Let's begin with our starting design, an 88-residue helical minibinder set against a GNAT family acetyltransferase from Gammaproteobacteria.

Here is the target: MALVVHQKSTETELKIDFTLSPKSEDIESIYESLGEFNQKFAPEVKDISYGFFIRDNSGKVIGGLTGFIFVTSIQIRFLWLSEALRKQGIGSQLMHEVECEAKRRDIENIMVDTFTFQAPKFYESLGFREIGRYEDYLVKGVDKIFYHKSLKNN

And here is the binder: SGMNLIEANYYLDVYIGLAKHTLDQQEEKTEDYKKLEEYLKQLEDFYKKFENDDKMSEEELEQLFDDFEKWMSEELMDFLAVASELNQ

Structure prediction before any mutation:
């Protein structure tokens, strides 16, 4: 379905096209234009991927977390522990290591999201505060909660 | 550029957690309840396979990731719809 908008400065009709299968070159064109704009004002600013990995004696990943750093903020995107590691304080230890690394890098904010059926009180016990949520995100009665912890006074 | 082990297990934890949470709240084993149990079994089978990733060749592991991505593209929406009907 195409939407039509009017460009006031030229009185030209513009087309807005929706697709679930965008062409790679169209996606790249937007990224290139955005990159050129960002290079002009903040050439060093981009997401930095990071991870903390827990490995067994064979080197197998049995838990950890991944996310990205952007300027003075660190986002925890995925946190997972194998069942053998759970309920042993390892999750809290991992979050402590994230906080320590964030402080070494002068990070001011840590962000994470979780679902209401998971363990939101885990993050609250570590000093995170809810800053927003999407209600009924997966299904009715299951919200996605956004948590934040400030490191400015630490 | 594909799904990695942490990400796959994260999504499995989310979907398994949702299914178990939903089933634990039900008083009756309706048709939707049984459908969700079948989805939970499928997800738990994936989780067990990922638990044994160190016993797989690189090609076998890549096929497992592809199989799970296919499950998400084909079954996830119905899984969520069934869970939604049970979460009144």
């Amino acid at each position: 379905m195409a939407l039509v908008v009017h460009q006031k400065s030229t009185e030209t009709e513009l087309k807005i096209d929706f697709t679930l299968s965008p062409k790679s070159e169209d996606i790249e064109s937007i990224y290139e234009s955005l990159g050129e704009f960002n290079q002009k004002f903040a050439p060093e600013v981009k997401d930095i991927s990071y991870g903390f990995f827990i490995r067994d004696n064979s080197g197998k990943v049995i838990g950890g977390l991944t996310g990205f750093i952007f300027v003075t903020s660190i986002q925890i995107r995925f946190l997972w522990l194998s069942e053998a590691l759970r309920k042993q304080g390892i999750g809290s230890q991992l979050m402590h290591e994230v906080e320590c690394e964030a402080k070494r890098r002068d990070i001011e904010n840590i962000m994470v999201d979780t679902f209401t059926f998971q363990a939101p009180k885990f993050y609250e016990s570590l000093g995170f505060r809810e800053i927003g949520r999407y209600e009924d995100y997966l299904v009715k009665g299951v919200d996605k909660i956004f948590y934040h912890k400030s490191l400015k006074n630490n | 550029s594909g799904m990695n082990l942490i990400e796959a297990n994260y999504y499995l934890d989310v979907y398994i957690g949702l299914a178990k949470h939903t089933l634990d709240q039900q008083e009756e084993k309706t048709e939707d309840y049984k459908k969700l149990e079948e989805y939970l079994k499928q997800l738990e089978d994936f989780y067990k396979k990922f638990e044994n990733d160190d016993k797989m060749s690189e090609e076998e592991l890549e096929q497992l990731f592809d199989d799970f991505e296919k499950w998400m593209s084909e079954e996830l929406m119905d899984f969520l719809a069934v869970a939604s009907e049970l979460n009144q």

Every structure and binding effect you'll meet is a model's prediction, not an experimental measurement.

The binder's first helix supplies most of the interface. Its I6 lies on the target's strands, among F53, F78 and W80, while its L18 meets the target's loop residues F117, L138 and V139. The second helix and the following loop reach target K60, and the third helix touches target V139. Each round modifies the best design so far, which we'll call the template.

## Round 1: Positions 9, 18 and 84

We start with N9→R, L18→I and S84→D. Binder N9 rests on target W80, L18 on those hydrophobic loops, and S84 on target V139. The combination is predicted to be unfavorable for binding. I18 keeps the same partners and D84 gains a hydrogen bond to the backbone of target K140. R9 bonds to the backbone of target V61 but sits near target K60, so charge repulsion may contribute.

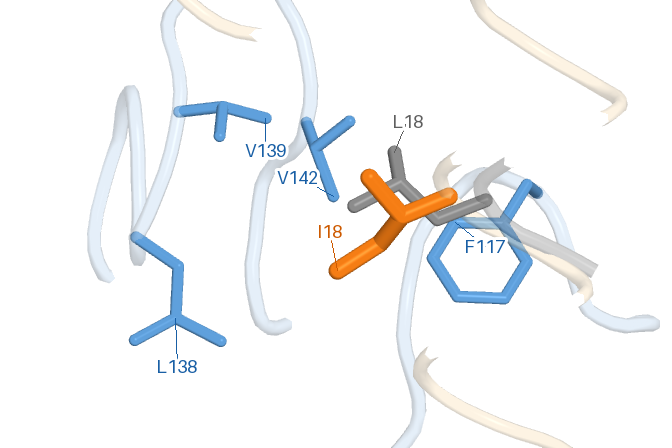
L18→I beside target F117, L138, V139 and V142, with the old side chain gray, the new orange and target residues blue. Here and below, any dashes link polar atoms that lie close in one sampled model; some don't hold up in repeat predictions, and the text doesn't count them.

## Round 2: Position 7

Next is E7→V, where the glutamate lies against target F78. Incorporating it is expected to reduce affinity. Valine still touches F78, so the contacts don't explain the loss, though valine's poor fit to helices might.

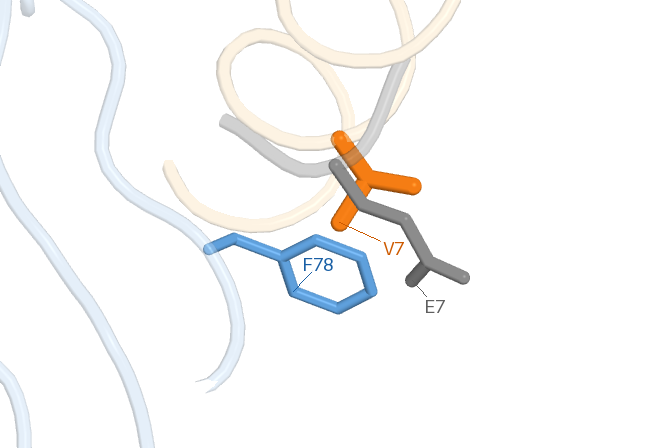
E7→V beside target F78.

## Round 3: Positions 6, 7 and 54

Take I6→A, E7→L and D54→N. I6 covers the target's strands, E7 touches target F78, and the loop residue D54 forms a salt bridge with target K60. For this binder, modelled association is strongly disfavored relative to the template. No reliable placement emerges. Lost hydrophobic bulk and lost charge are both plausible causes.

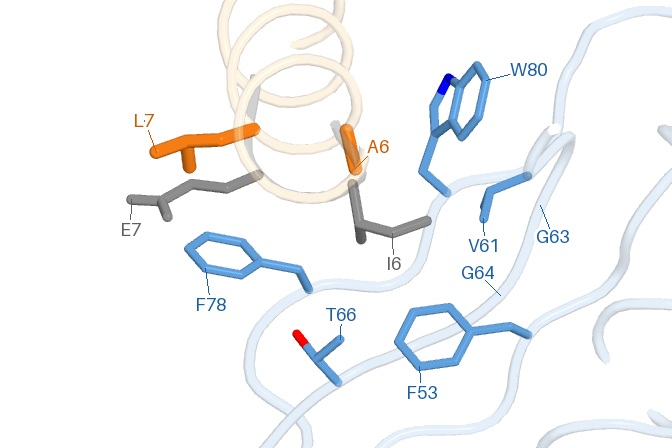
I6→A and E7→L near target F53, F78 and W80.

## Round 4: Positions 13, 18 and 52

Here we have D13→E, L18→A and N52→D. D13 pairs with target R86, L18 meets the target's loops, and N52, in the second helix, has no stable partner. When it comes to this set, predicted binding gets much worse. The model cannot settle on a complex. Alanine may leave the hydrophobic loops uncovered, but we can't separate the three effects.

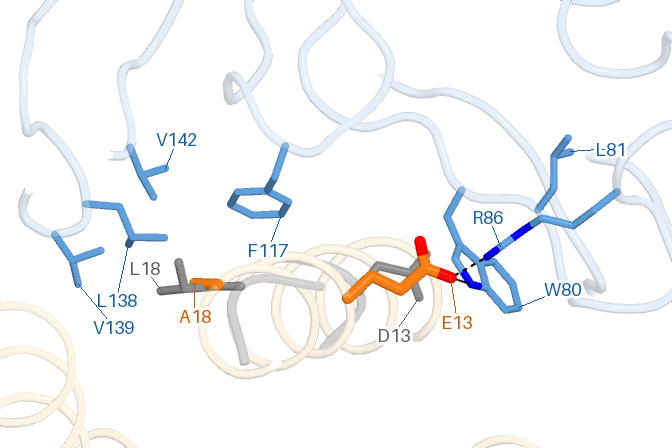
L18→A and D13→E, with target W80, R86, F117, L138 and V139.

## Round 5: Position 53

D53→E lengthens a binder loop residue that touches target K60 and forms a salt bridge with it. The prediction for this one: probably indistinguishable from the template. Glutamate keeps the contact without the bridge, suggesting that this particular charge pair matters little. Our template is still the starting design.

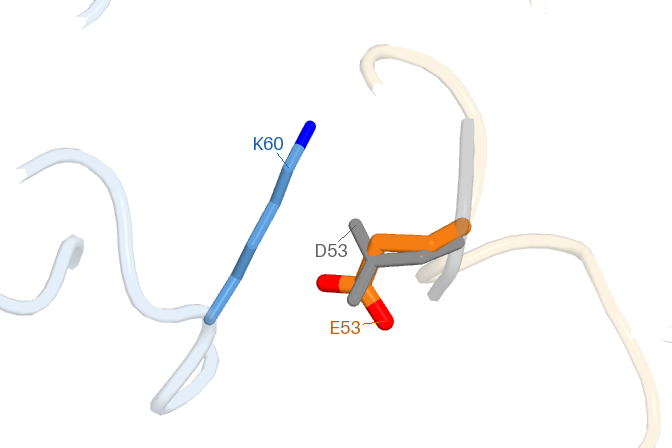
D53→E beside target K60.

## Round 6: Positions 3, 14 and 84

Consider M3→Y, V14→L and S84→D. M3 has no regular partner, V14 touches target F115, and S84 touches target V139. This variant's affinity is estimated to be higher than the template's, so all three carry forward. Y3 stays unengaged, the longer L14 adds target F117, and D84 forms hydrogen bonds and a salt bridge with target K140. Either gain could help, although D84 also appeared in round 1's losing set, without that bridge.

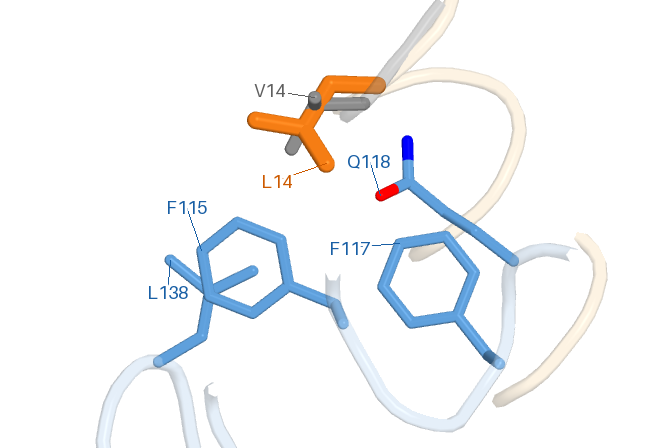
V14→L among target F115, F117, Q118 and L138.

## Round 7: Position 53

Now D53→Y puts an aromatic ring where aspartate pairs with target K60. The replacement is computed to be favorable for binding, and it joins the template. Tyrosine lies against K60 and hydrogen-bonds to the backbone of target V61. Together, these probably outweigh the lost salt bridge.

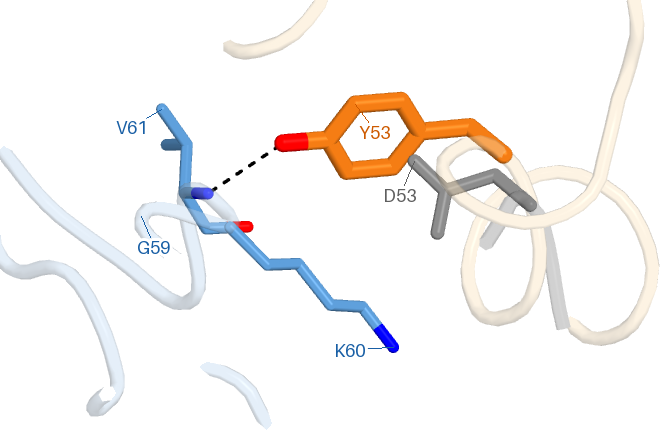
D53→Y beside target G59, K60 and V61.

## Round 8: Positions 6, 18 and 54

Next come I6→Y, L18→R and D54→N. I6 currently contacts target F53, G64, T66 and W80, L18 the hydrophobic loops, and D54 target K60. Incorporating these is expected to reduce affinity sharply. We get no trustworthy arrangement to inspect, but crowding at the strands, charge against a greasy surface and a missing salt bridge are all candidates.

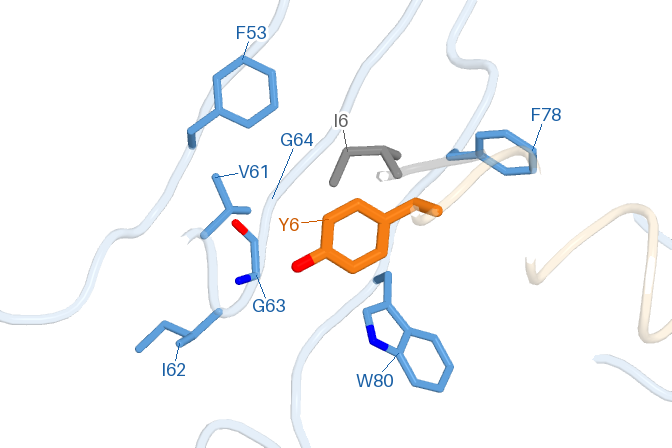
I6→Y near target F53, G64, F78 and W80.

## Round 9: Positions 18, 47 and 87

This round combines L18→V, Y47→W and N87→W, one in each helix. L18 spans the target's loops, Y47 hydrogen-bonds to target W80 and R86, and N87 touches target V139. Predicted association is heavily disfavored relative to the template. V18 reaches only target F117, and W47, lacking tyrosine's hydroxyl, merely grazes target E83. W87 spreads farther along the target's loop, apparently without making up for those losses.

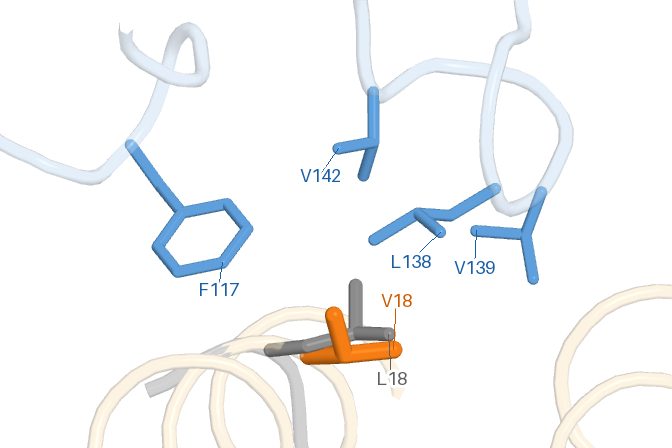
L18→V beside target F117, L138, V139 and V142.

## Round 10: Positions 51, 54 and 87

We turn to E51→R, D54→L and N87→Y. E51's backbone and D54's side chain both engage target K60, while N87 meets target V139. With these, modelled binding gets far worse. R51 keeps the backbone bond and Y87 adds target G141 and V142, but L54 cannot form the salt bridge. Removing two acids and adding a base near a lysine may be the problem.

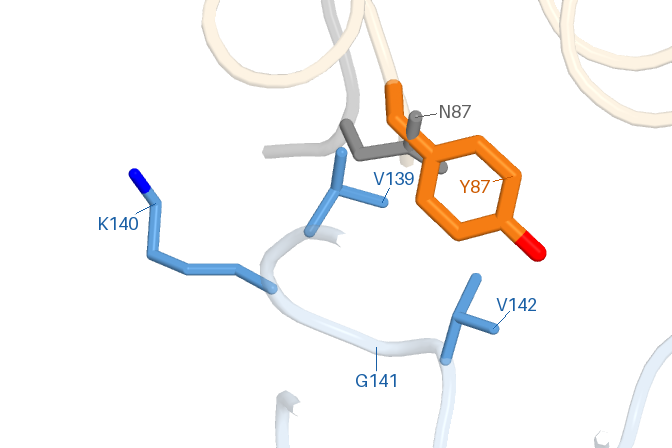
N87→Y beside target V139, K140, G141 and V142.

## Round 11: Positions 7, 18 and 54

What about E7→M, L18→K and D54→S? The old residues contact target F78, the hydrophobic loops and target K60, respectively. The model flags this set as probably much looser than the template. The binder's position is uncertain, so we can only infer that lysine suits the nonpolar patch poorly, or that the aspartate's charge is missed.

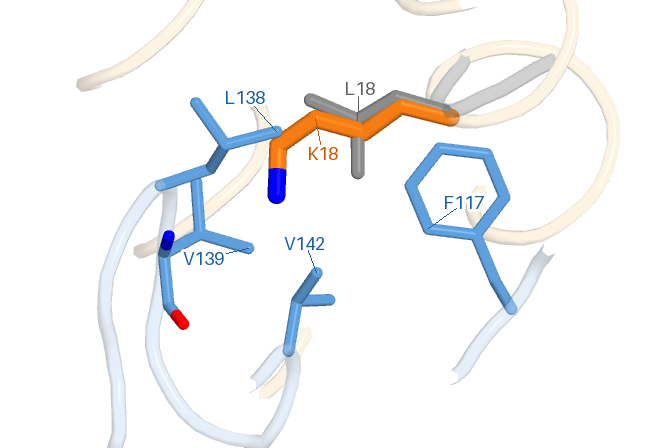
L18→K, laid onto the earlier design's pose, with target F117, L138, V139 and V142.

## Round 12: Positions 10, 18 and 51

Now we have Y10→H, L18→W and E51→M. Y10 leans on target F78, L18 on the target's loops, and E51's backbone bonds to target K60. Affinity is estimated to be far lower than the template's. H10 and M51 keep their partners and add target L79 and W80, respectively. W18 trades target L138 and V139 for V142, while binder H21 and D84 lose contacts, so the large ring may disturb its neighbors.

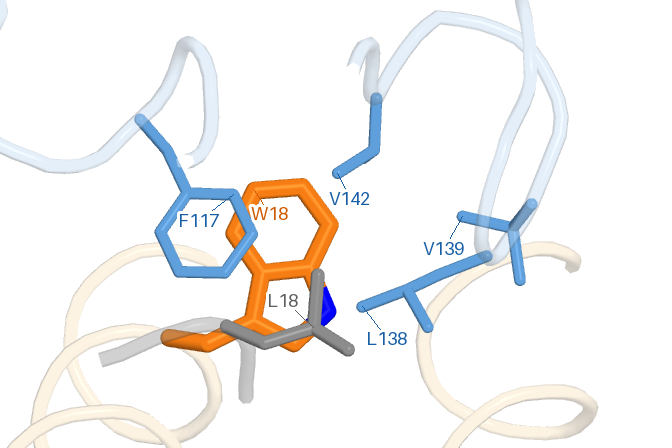
L18→W beside target F117, L138, V139 and V142.

## Round 13: Positions 6, 53 and 83

Take I6→L, Y53→W and A83→E. I6 sits on the target's strands, Y53 engages target K60 and V61, and A83, in the third helix, just brushes target V139. The set is predicted to be very unfavorable for binding. L6 loses target F53 while gaining L65, W53 loses the hydrogen bond to target V61, and E83 remains peripheral. Isoleucine's shape and tyrosine's hydroxyl may both matter.

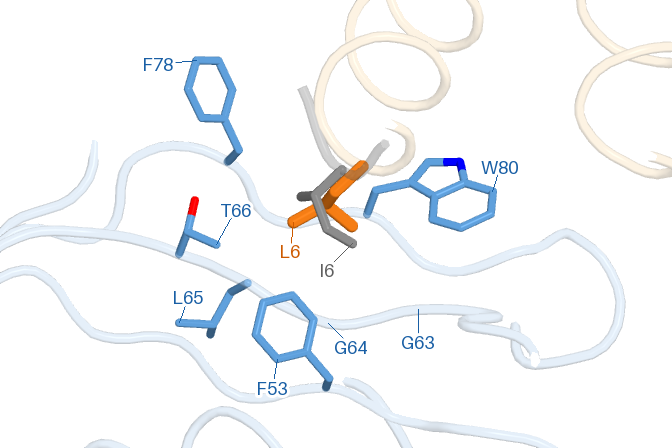
I6→L near target F53, G64, L65, T66 and W80.

## Round 14: Positions 6, 83 and 87

Next are I6→W, at the target's strands, with A83→D and N87→W, where alanine skims target V139 and asparagine rests on it. Incorporating them is expected to cut affinity greatly. Yet both tryptophans touch more of the target, and D83 settles against V139. Binder L5, Y11 and D84 lose contacts, so perhaps the added bulk shifts the whole fit.

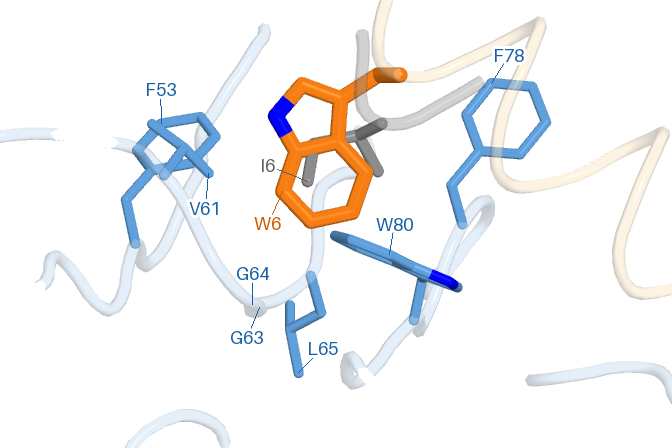
I6→W near target F53, V61, G63, G64 and W80.

## Round 15: Positions 2, 4 and 21

G2→N, N4→D and H21→I all fall in the first helix. G2 and N4 have no lasting partners, and H21 touches target F117. For this binder, computed association is favored over the template, and all three are kept. N2 reaches target F53 and V61, D4 stays free, and I21 retains target F117. Wider coverage, a steadier helix without glycine, or a more hydrophobic neighbor for F117 could each contribute.

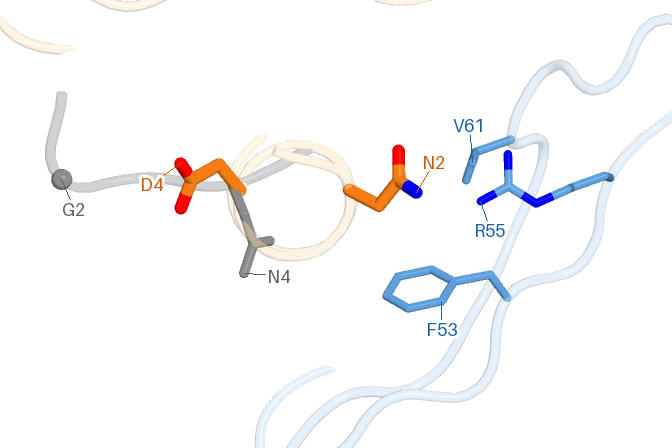
G2→N and N4→D near target F53, R55 and V61, with the old binder laid onto the new pose.

## Round 16: Position 29

K29→E reverses the charge of a binder loop residue with no consistent target contact. Here, predicted binding stays about where it was, and the template is unchanged. Glutamate finds no partner either, which probably explains the indifference.

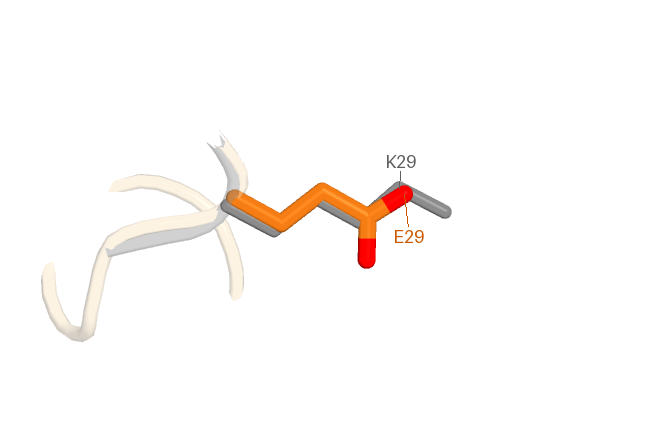
K29→E, with no target residue close enough to draw.

## What the target asks for

The best design is the one from round 15: SNYDLIEANYYLDLYIGLAKITLDQQEEKTEDYKKLEEYLKQLEDFYKKFENYDKMSEEELEQLFDDFEKWMSEELMDFLAVADELNQ

It carries G2→N, M3→Y, N4→D, V14→L, H21→I, D53→Y and S84→D. Its interface is confidently modelled, and its predicted binding is far better than at the start.

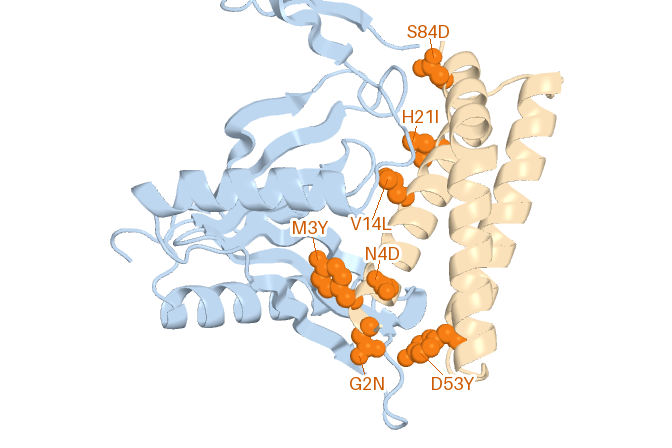
The final complex, target pale blue and binder pale orange, with side chains that differ from the start as orange spheres.

So what do the predictions favor? First, medium-sized aliphatic side chains along the first helix: I6 on the target's strands, and L14, L18 and I21 around target F117. Second, tyrosines that both pack and hydrogen-bond: Y47 at target W80 and R86, and Y53 at target K60 and V61, the only gain isolated to one replacement. Third, acids facing the target's bases: binder D13, D54 and D84 opposite target R86, K60 and K140, respectively.

The predictions disfavor valine at binder position 7, and every set that replaces I6, L18 or D54 or puts a large aromatic at position 87, though those changes always come with others. They favor keeping the hydrophobic fit close, and avoiding both excess bulk and extra positive charge near target K60.